User: How can a small protein grip a surface where proline and methionine side chains lie among charged groups and open backbone? The nonpolar parts favor burial, while the polar ones need water or a partner. The target is a bacterial bifunctional deaminase-reductase C-terminal domain-containing protein, and the design is a 72-residue minibinder.

Target: MNIYHGVVKQLVRANLVIGIDGSTTVNGGSKGLSSRIDRDRFHAMRKEFDVILIGGETARNEPYGRTPIPLVVISRSSTVPVMVADNPMLNLWNISPEVAIKKCQAEIGKKVLIEGGPNFLKAALPWIDEISITRANVSEGENQIDLDSLLKDFSLIDETSTGAEKYQLFKRIN

Starting design: IDPSKTTVRLSPRSREGGQHHQLYARRDESGKILRLFLVNMDTEEVEVIGPDHPKWDELLPVAKRELALMAQ

Modelled complex:
Amino acid sequence: MNIYHGVVKQLVRANLVIGIDGSTTVNGGSKGLSSRIDRDRFHAMRKEFDVILIGGETARNEPYGRTPIPLVVISRSSTVPVMVADNPMLNLWNISPEVAIKKCQAEIGKKVLIEGGPNFLKAALPWIDEISITRANVSEGENQIDLDSLLKDFSLIDETSTGAEKYQLFKRIN
Amino acid sequence: IDPSKTTVRLSPRSREGGQHHQLYARRDESGKILRLFLVNMDTEEVEVIGPDHPKWDELLPVAKRELALMAQ
């Protein structure tokens, strides 16, 4: 029953996987981009945060039926997507990205992990402190993201490589 | 389960059998605890603990105390 009672610093991080061509999906989902090593890395990352925040498109297309921390889905629909319906810690909200981040931090926990999709990520961008990117050695994907636009206000602070994959952490420039 | 209700992170008492666990609470708008979630952080298995669950009487006071401390 020991809860850490020290100051909990707030943090908003986005985590995404992209192919060498900038693709954010393969066959309509991110599974084709994610290696076992990357999957282990993002599973470990989730446990360092208080809440996962995703858009409705991701909730409909990605397997979030089980998460080790609370899941928040931002959607204009009140219908619970089938892919997330079995998640007992699901929260489904119809609010803006800014309000969602603030509500997560006020009511769930100070460390928010955004796991996409690309449209939600772009809409939430002003309130993101860090961007974690896995550069997967995959091509022939869909939904390419403009990385220069995404990262224009961020600087690279850490980079590691494993095999043909690269793992980058970007921090917002003040 | 009403997904409009908010789930709050709590850290339960630490290891049991060498496994790390984390406690979460789903509350209504008044702050009443509706359900608890005990997560094995090594396996990611989630144990859903409602009022009828054998662990409810053990864990509810723990959750209430930790929420009260966090509000200070």

Reply: All the structures and binding effects discussed here are computed predictions, not measurements. Each mutant is compared with the working design, the best one up to that point.

User: What does Y24E, in the binder's third strand, do?

Reply: Y24E is predicted to diminish binding greatly and is dropped. The tyrosine lies against target P70 and M89, whereas the glutamate mutant cannot be placed reliably. Burying a carboxylate against these nonpolar side chains is probably costly.

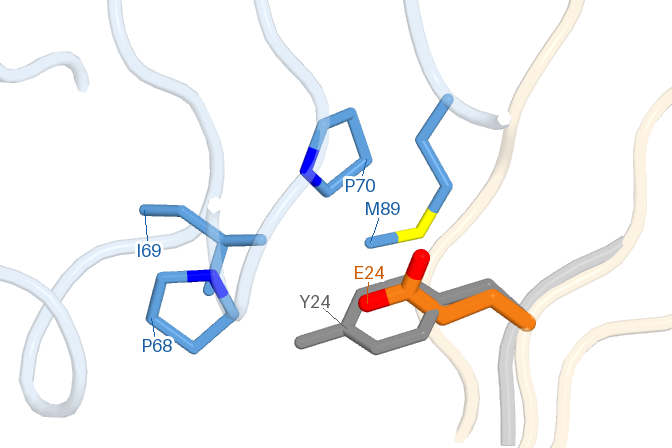
Y24E laid onto the earlier pose, with the old side chain gray, the new one orange, and target P68, I69, P70 and M89 blue. The close-ups each come from a single predicted structure, whose polar contacts are dashed; a bond that most other predictions lack is treated as absent in the text.

User: And M41D, in a loop?

Reply: M41D is also predicted to bind far worse. Methionine touches target K47 and shares a backbone hydrogen bond with it; with aspartate, no dependable binding mode emerges. An acid near lysine might seem attractive, so these contacts leave the result unexplained.

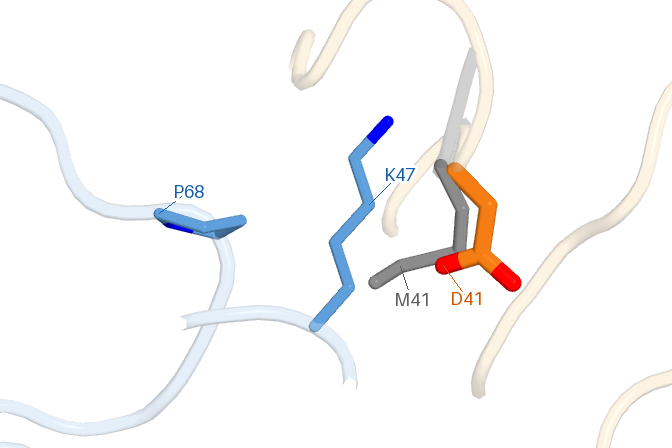
M41D beside target K47 and P68.

User: What about Y24F/M41Q?

Reply: Predicted binding is about unchanged, so the starting design stays. Binder F24 still covers target P70 and M89 and adds I69, while binder Q41 keeps the backbone hydrogen bond to target K47 but loses the packing. Neither the tyrosine hydroxyl nor the methionine appears essential.

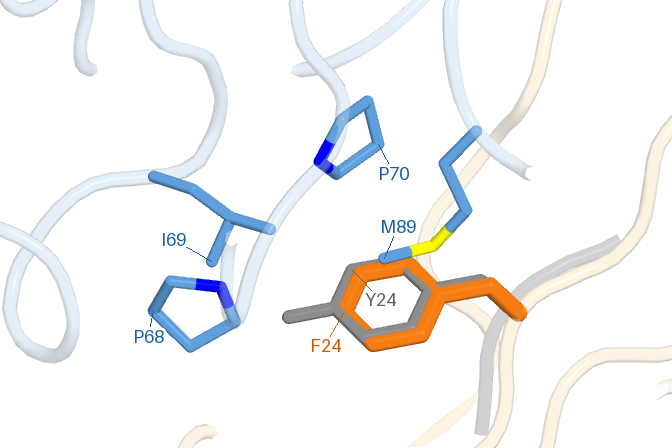
Y24F with target I69, P70 and M89.

User: How does Y24I/R26Y, within the third strand, fare?

Reply: It is predicted to bind worse and is set aside. Isoleucine still meets target P70 and M89, but binder R26's hydrogen bonds to the backbone of target P88 and L90 vanish, the new tyrosine finds no lasting partner, and the binder shifts. Arginine suits backbone carbonyls, making its loss a plausible cause, though the mutations are not separated.

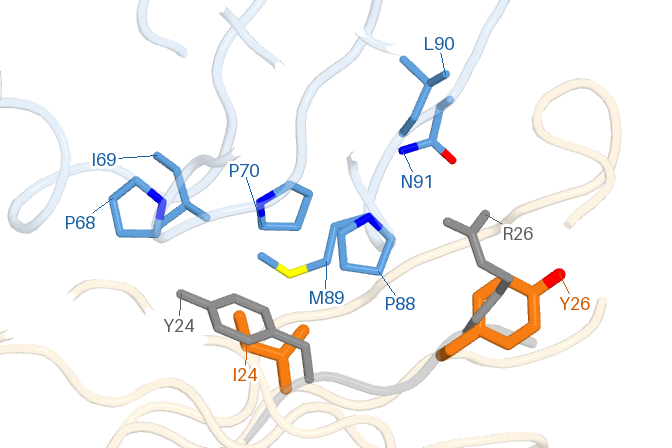
Y24I/R26Y near target P70, P88, M89 and L90.

User: What happens with T7V/S14F, in the first and second strands?

Reply: This pair is predicted to boost binding and becomes the working design. Threonine touches only target P70; valine, with a methyl replacing the hydroxyl, also reaches M89 and N91 and makes a backbone hydrogen bond with N91. Phenylalanine rests on target M1, where serine has no stable contact. Added nonpolar burial may explain the gain, but neither mutation can claim it alone.

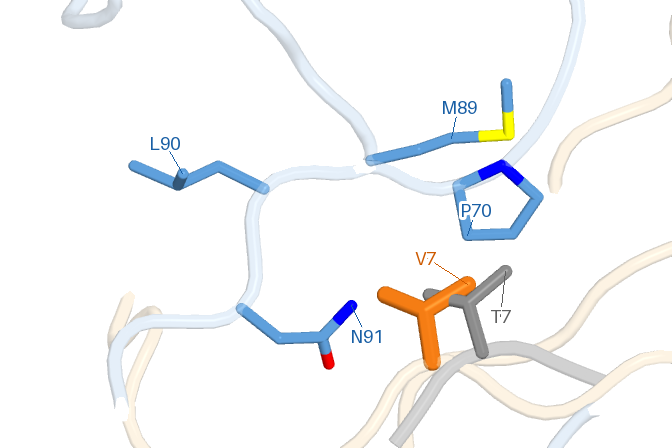
T7V among target P70, M89 and N91.

User: And V7S/Y24I on that background?

Reply: The mutant is predicted to bind about equally well and is not adopted. Serine gives up valine's packing and only grazes target N91 and E107, while isoleucine preserves tyrosine's contacts with target P70 and M89. This tolerance cautions against treating binder V7 as indispensable, and suggests binder position 24 need not be aromatic.

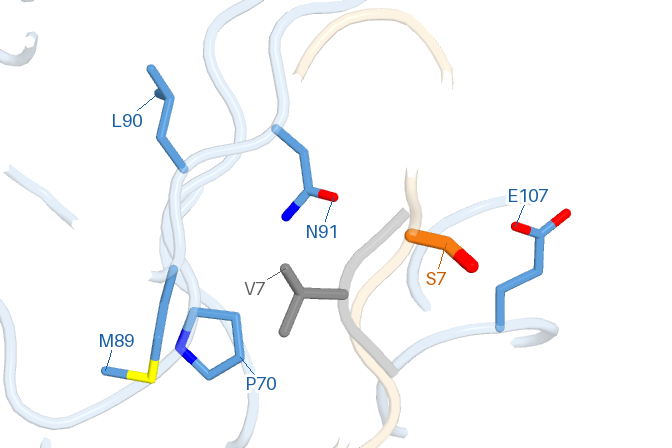
V7S near target P70, M89, N91 and E107.

User: Does P3V, in the N-terminal loop, matter?

Reply: P3V leaves predicted binding much the same, so proline stays. Either residue sits against target L90 and L92 and forms a main-chain hydrogen bond with L92. Valine also reaches target V80, without evident benefit.

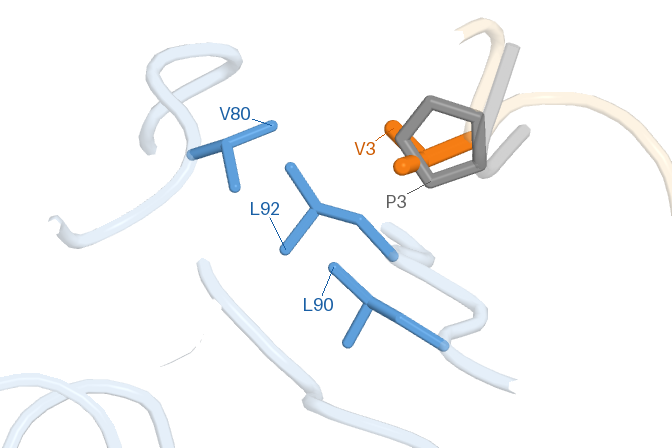
P3V beside target V80, L90 and L92.

User: What about V7T/F37L, which also alters the fourth strand?

Reply: V7T/F37L is predicted to diminish binding and is discarded. Threonine adds a hydrogen bond to target N91 but loses valine's packing against M89 and N91. Leucine touches target P88 and M89 as phenylalanine does, yet binder V39 and M41 lose their hold on target P68 and K47, respectively. Looser packing from either mutation could be responsible.

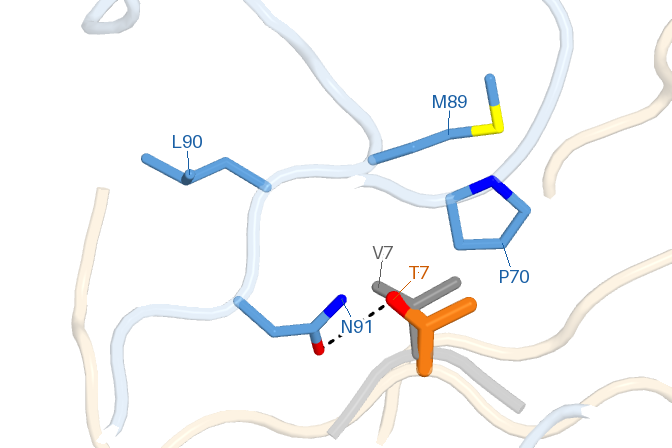
V7T with target P70, M89 and N91.

User: How does Q22R, in the third strand, turn out?

Reply: Q22R is predicted to bind better and joins the working design. Glutamine has no persistent partner, whereas arginine forms a salt bridge with target D50 and hydrogen bonds to the backbone of target K47 and F49. Binder R9 and Y24 also gain contacts with target D50. This mutation stands alone, and its advantage probably comes from a long, positive side chain that satisfies an acid and nearby carbonyls together.

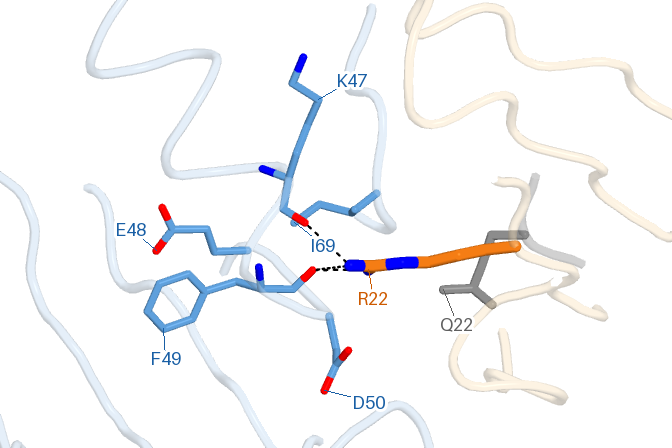
Q22R beside target K47, F49 and D50.

User: And T6R/F37S, in the N-terminal loop and fourth strand?

Reply: That mutant is predicted to bind worse and is not kept. Binder R6 makes a salt bridge with target E107, replacing threonine's hydrogen bond there and its contact with I108. Serine retains target M89 but loses P88, and binder R22 loses its salt bridge to target D50. The new charge pair apparently cannot offset the losses.

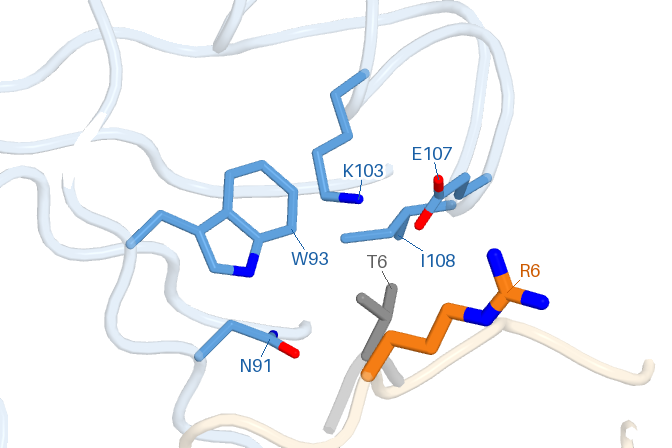
T6R near target W93, E107 and I108.

User: What does P3W/Y24M do?

Reply: It is predicted to diminish binding, so the working design stands. Tryptophan keeps the main-chain bond to target L92 but trades packing there for V80. Methionine covers target P70 and M89 and adds I69, yet lacks tyrosine's hydrogen bond to the target D50 backbone. Binder R22 also lets go of target K47. Either mutation could be at fault.

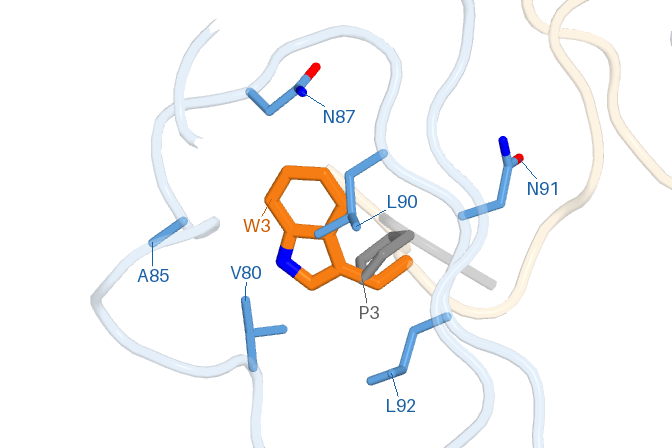
P3W with target V80, L90 and L92.

User: How about R15A/V46K, in the second and fifth strands?

Reply: The pair is predicted to bind worse and is left behind. Alanine preserves arginine's main-chain hydrogen bond with target N2. Lysine keeps valine's contact with target M89, adds P88 and bonds to the T67 backbone, while binder V39 loses target P68. Placing a charge on a nonpolar patch may be costly, but the contacts give no clear answer.

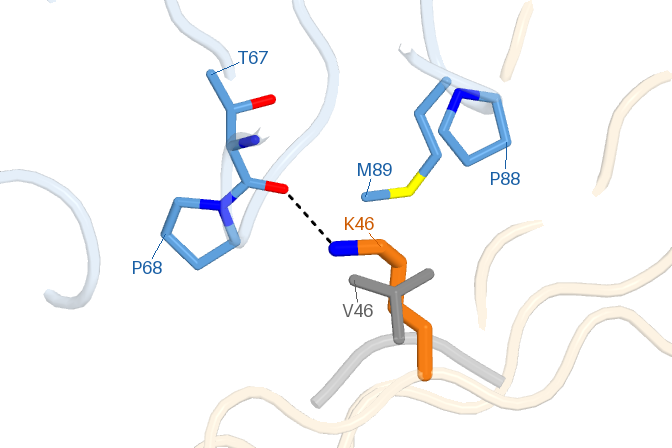
V46K among target T67, P68, P88 and M89.

User: And V39I, in the fourth strand?

Reply: No appreciable change in binding is predicted, and valine remains. Both side chains lean on target P68 and M89, so the extra carbon finds no new partner. Nearby, binder Y24 exchanges target M89 for I108.

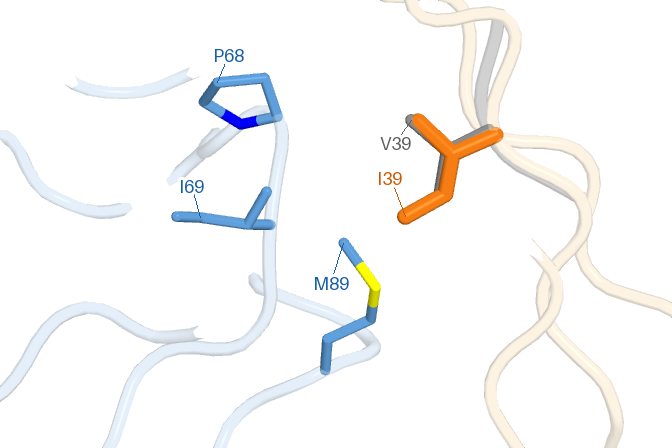
V39I beside target P68, I69 and M89.

User: What comes of the loop mutations I1M/P12L?

Reply: Predicted binding holds roughly level, and neither is carried forward. The binder's first residue goes from brushing target P88 to having no regular contact, while leucine touches target I3 in place of proline's Y4 and H5. Contacts around the binder's first strand rearrange with no apparent net gain.

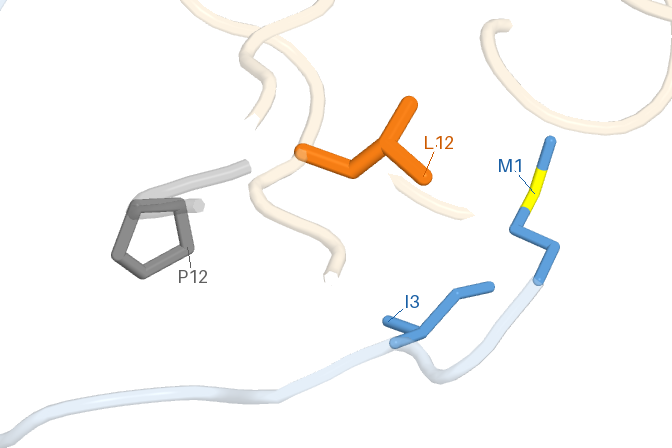
P12L near target M1 and I3, with the old binder laid onto the new pose.

User: What about K5R/E44N, in the N-terminal loop and fifth strand?

Reply: K5R/E44N is predicted to diminish binding and is dropped. Lysine and arginine alike only skim target N91. Asparagine stays against target P68 but loses glutamate's packing and salt bridge with K47. That missing charge pair is the likelier cause, although no mutant isolates it.

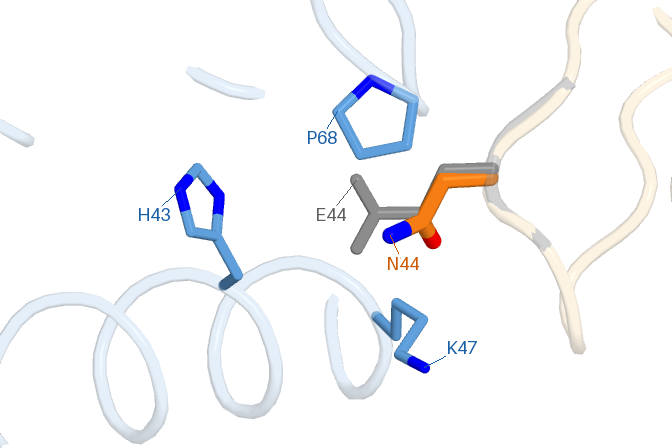
E44N with target H43, K47 and P68.

User: How does T6L/F37W fare?

Reply: It is predicted to bind far worse and is rejected. Leucine touches target E107 but cannot supply threonine's hydrogen bond. Tryptophan still meets target P88 and M89, yet binder P3 loses its packing on target L90 and L92, and binder V7 loses target M89. The larger ring may disturb how the neighboring segment sits.

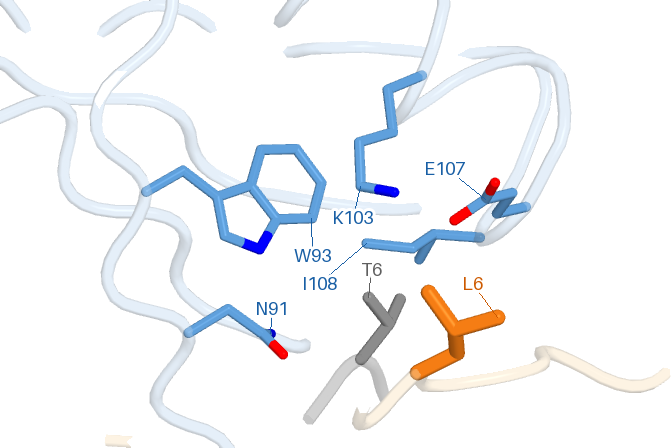
T6L near target W93, E107 and I108.

User: And I1L/F37W?

Reply: This too is predicted to diminish binding sharply, leaving the working design intact. Leucine loses isoleucine's faint contact with target P88, and tryptophan again keeps phenylalanine's partners. Binder P3 no longer nestles against target L92, and binder T6 loses target E107 and I108. Since both mutants share F37W, excess bulk there is the natural suspect, though it never appears alone.

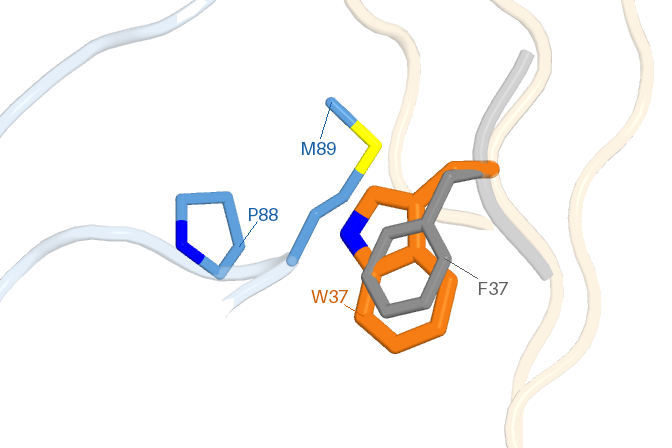
F37W against target P88 and M89.

User: What does S4R/V48Q, in the N-terminal loop and fifth strand, do?

Reply: It is predicted to boost binding and becomes the working design. Arginine, like serine, only brushes target L92 and W93, and glutamine rests on target P88 as valine does. Elsewhere, binder T6 moves its hydrogen bond from target E107 to W93, and binder V62 and E66 gain target M1 and I3, respectively. The mutated residues' own contacts do not explain the improvement.

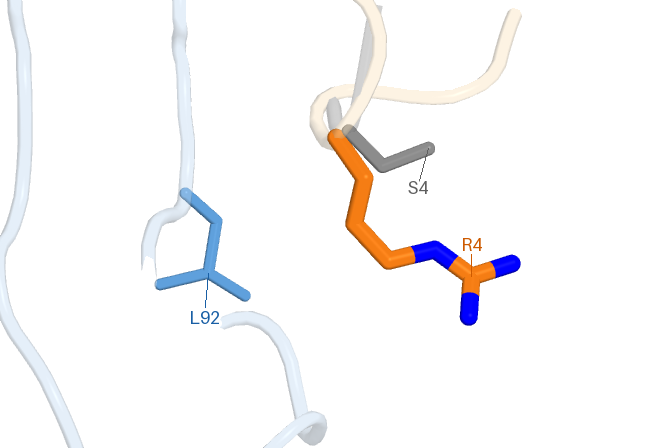
S4R beside target L92.

User: Which design comes out best overall?

Reply: The one carrying S4R/T7V/S14F/Q22R/V48Q, which is predicted to bind far better than the start, with a confidently modelled interface.

Final design: IDPRKTVVRLSPRFREGGQHHRLYARRDESGKILRLFLVNMDTEEVEQIGPDHPKWDELLPVAKRELALMAQ

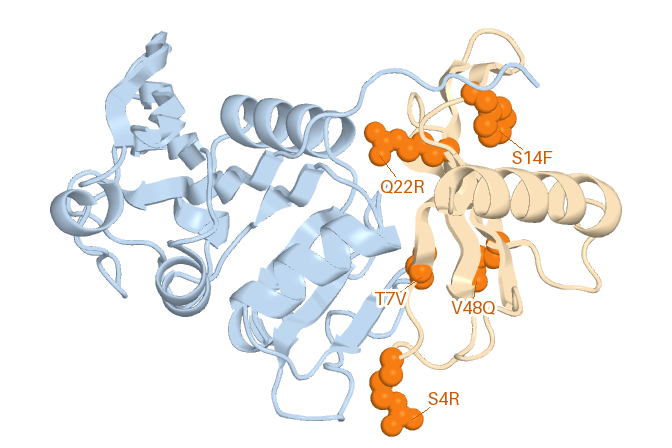
The final complex, with the target pale blue, the binder pale orange, and side chains that differ from the start as orange spheres.

User: So what does this target want from a binder?

Reply: The predictions favor a nonpolar sheet face over target P70, P88 and M89, supplied by binder V7, Y24, F37, V39 and V46. Phenylalanine looks best at 37, since every mutant with a smaller or larger residue there fares worse, albeit alongside other mutations. Position 24 accepts phenylalanine or isoleucine in some combinations, and 7 can tolerate serine.

Around that patch, they favor matched polar partners: binder R22 and R9 at target D50, binder E44 at target K47, and binder R26 at the backbone of target P88 and L90. Arginine at 22 has the most direct support. Binder F14 covers target M1 and I3, while binder positions 3, 13 and 15 pair their main chains with target L92, Y4 and N2. Binder R4 and Q48 are favored together, for unclear reasons.

The predictions argue against glutamate at binder position 24, aspartate at 41 and probably tryptophan at 37, and more tentatively against replacing binder R26 or E44 or putting lysine at 46.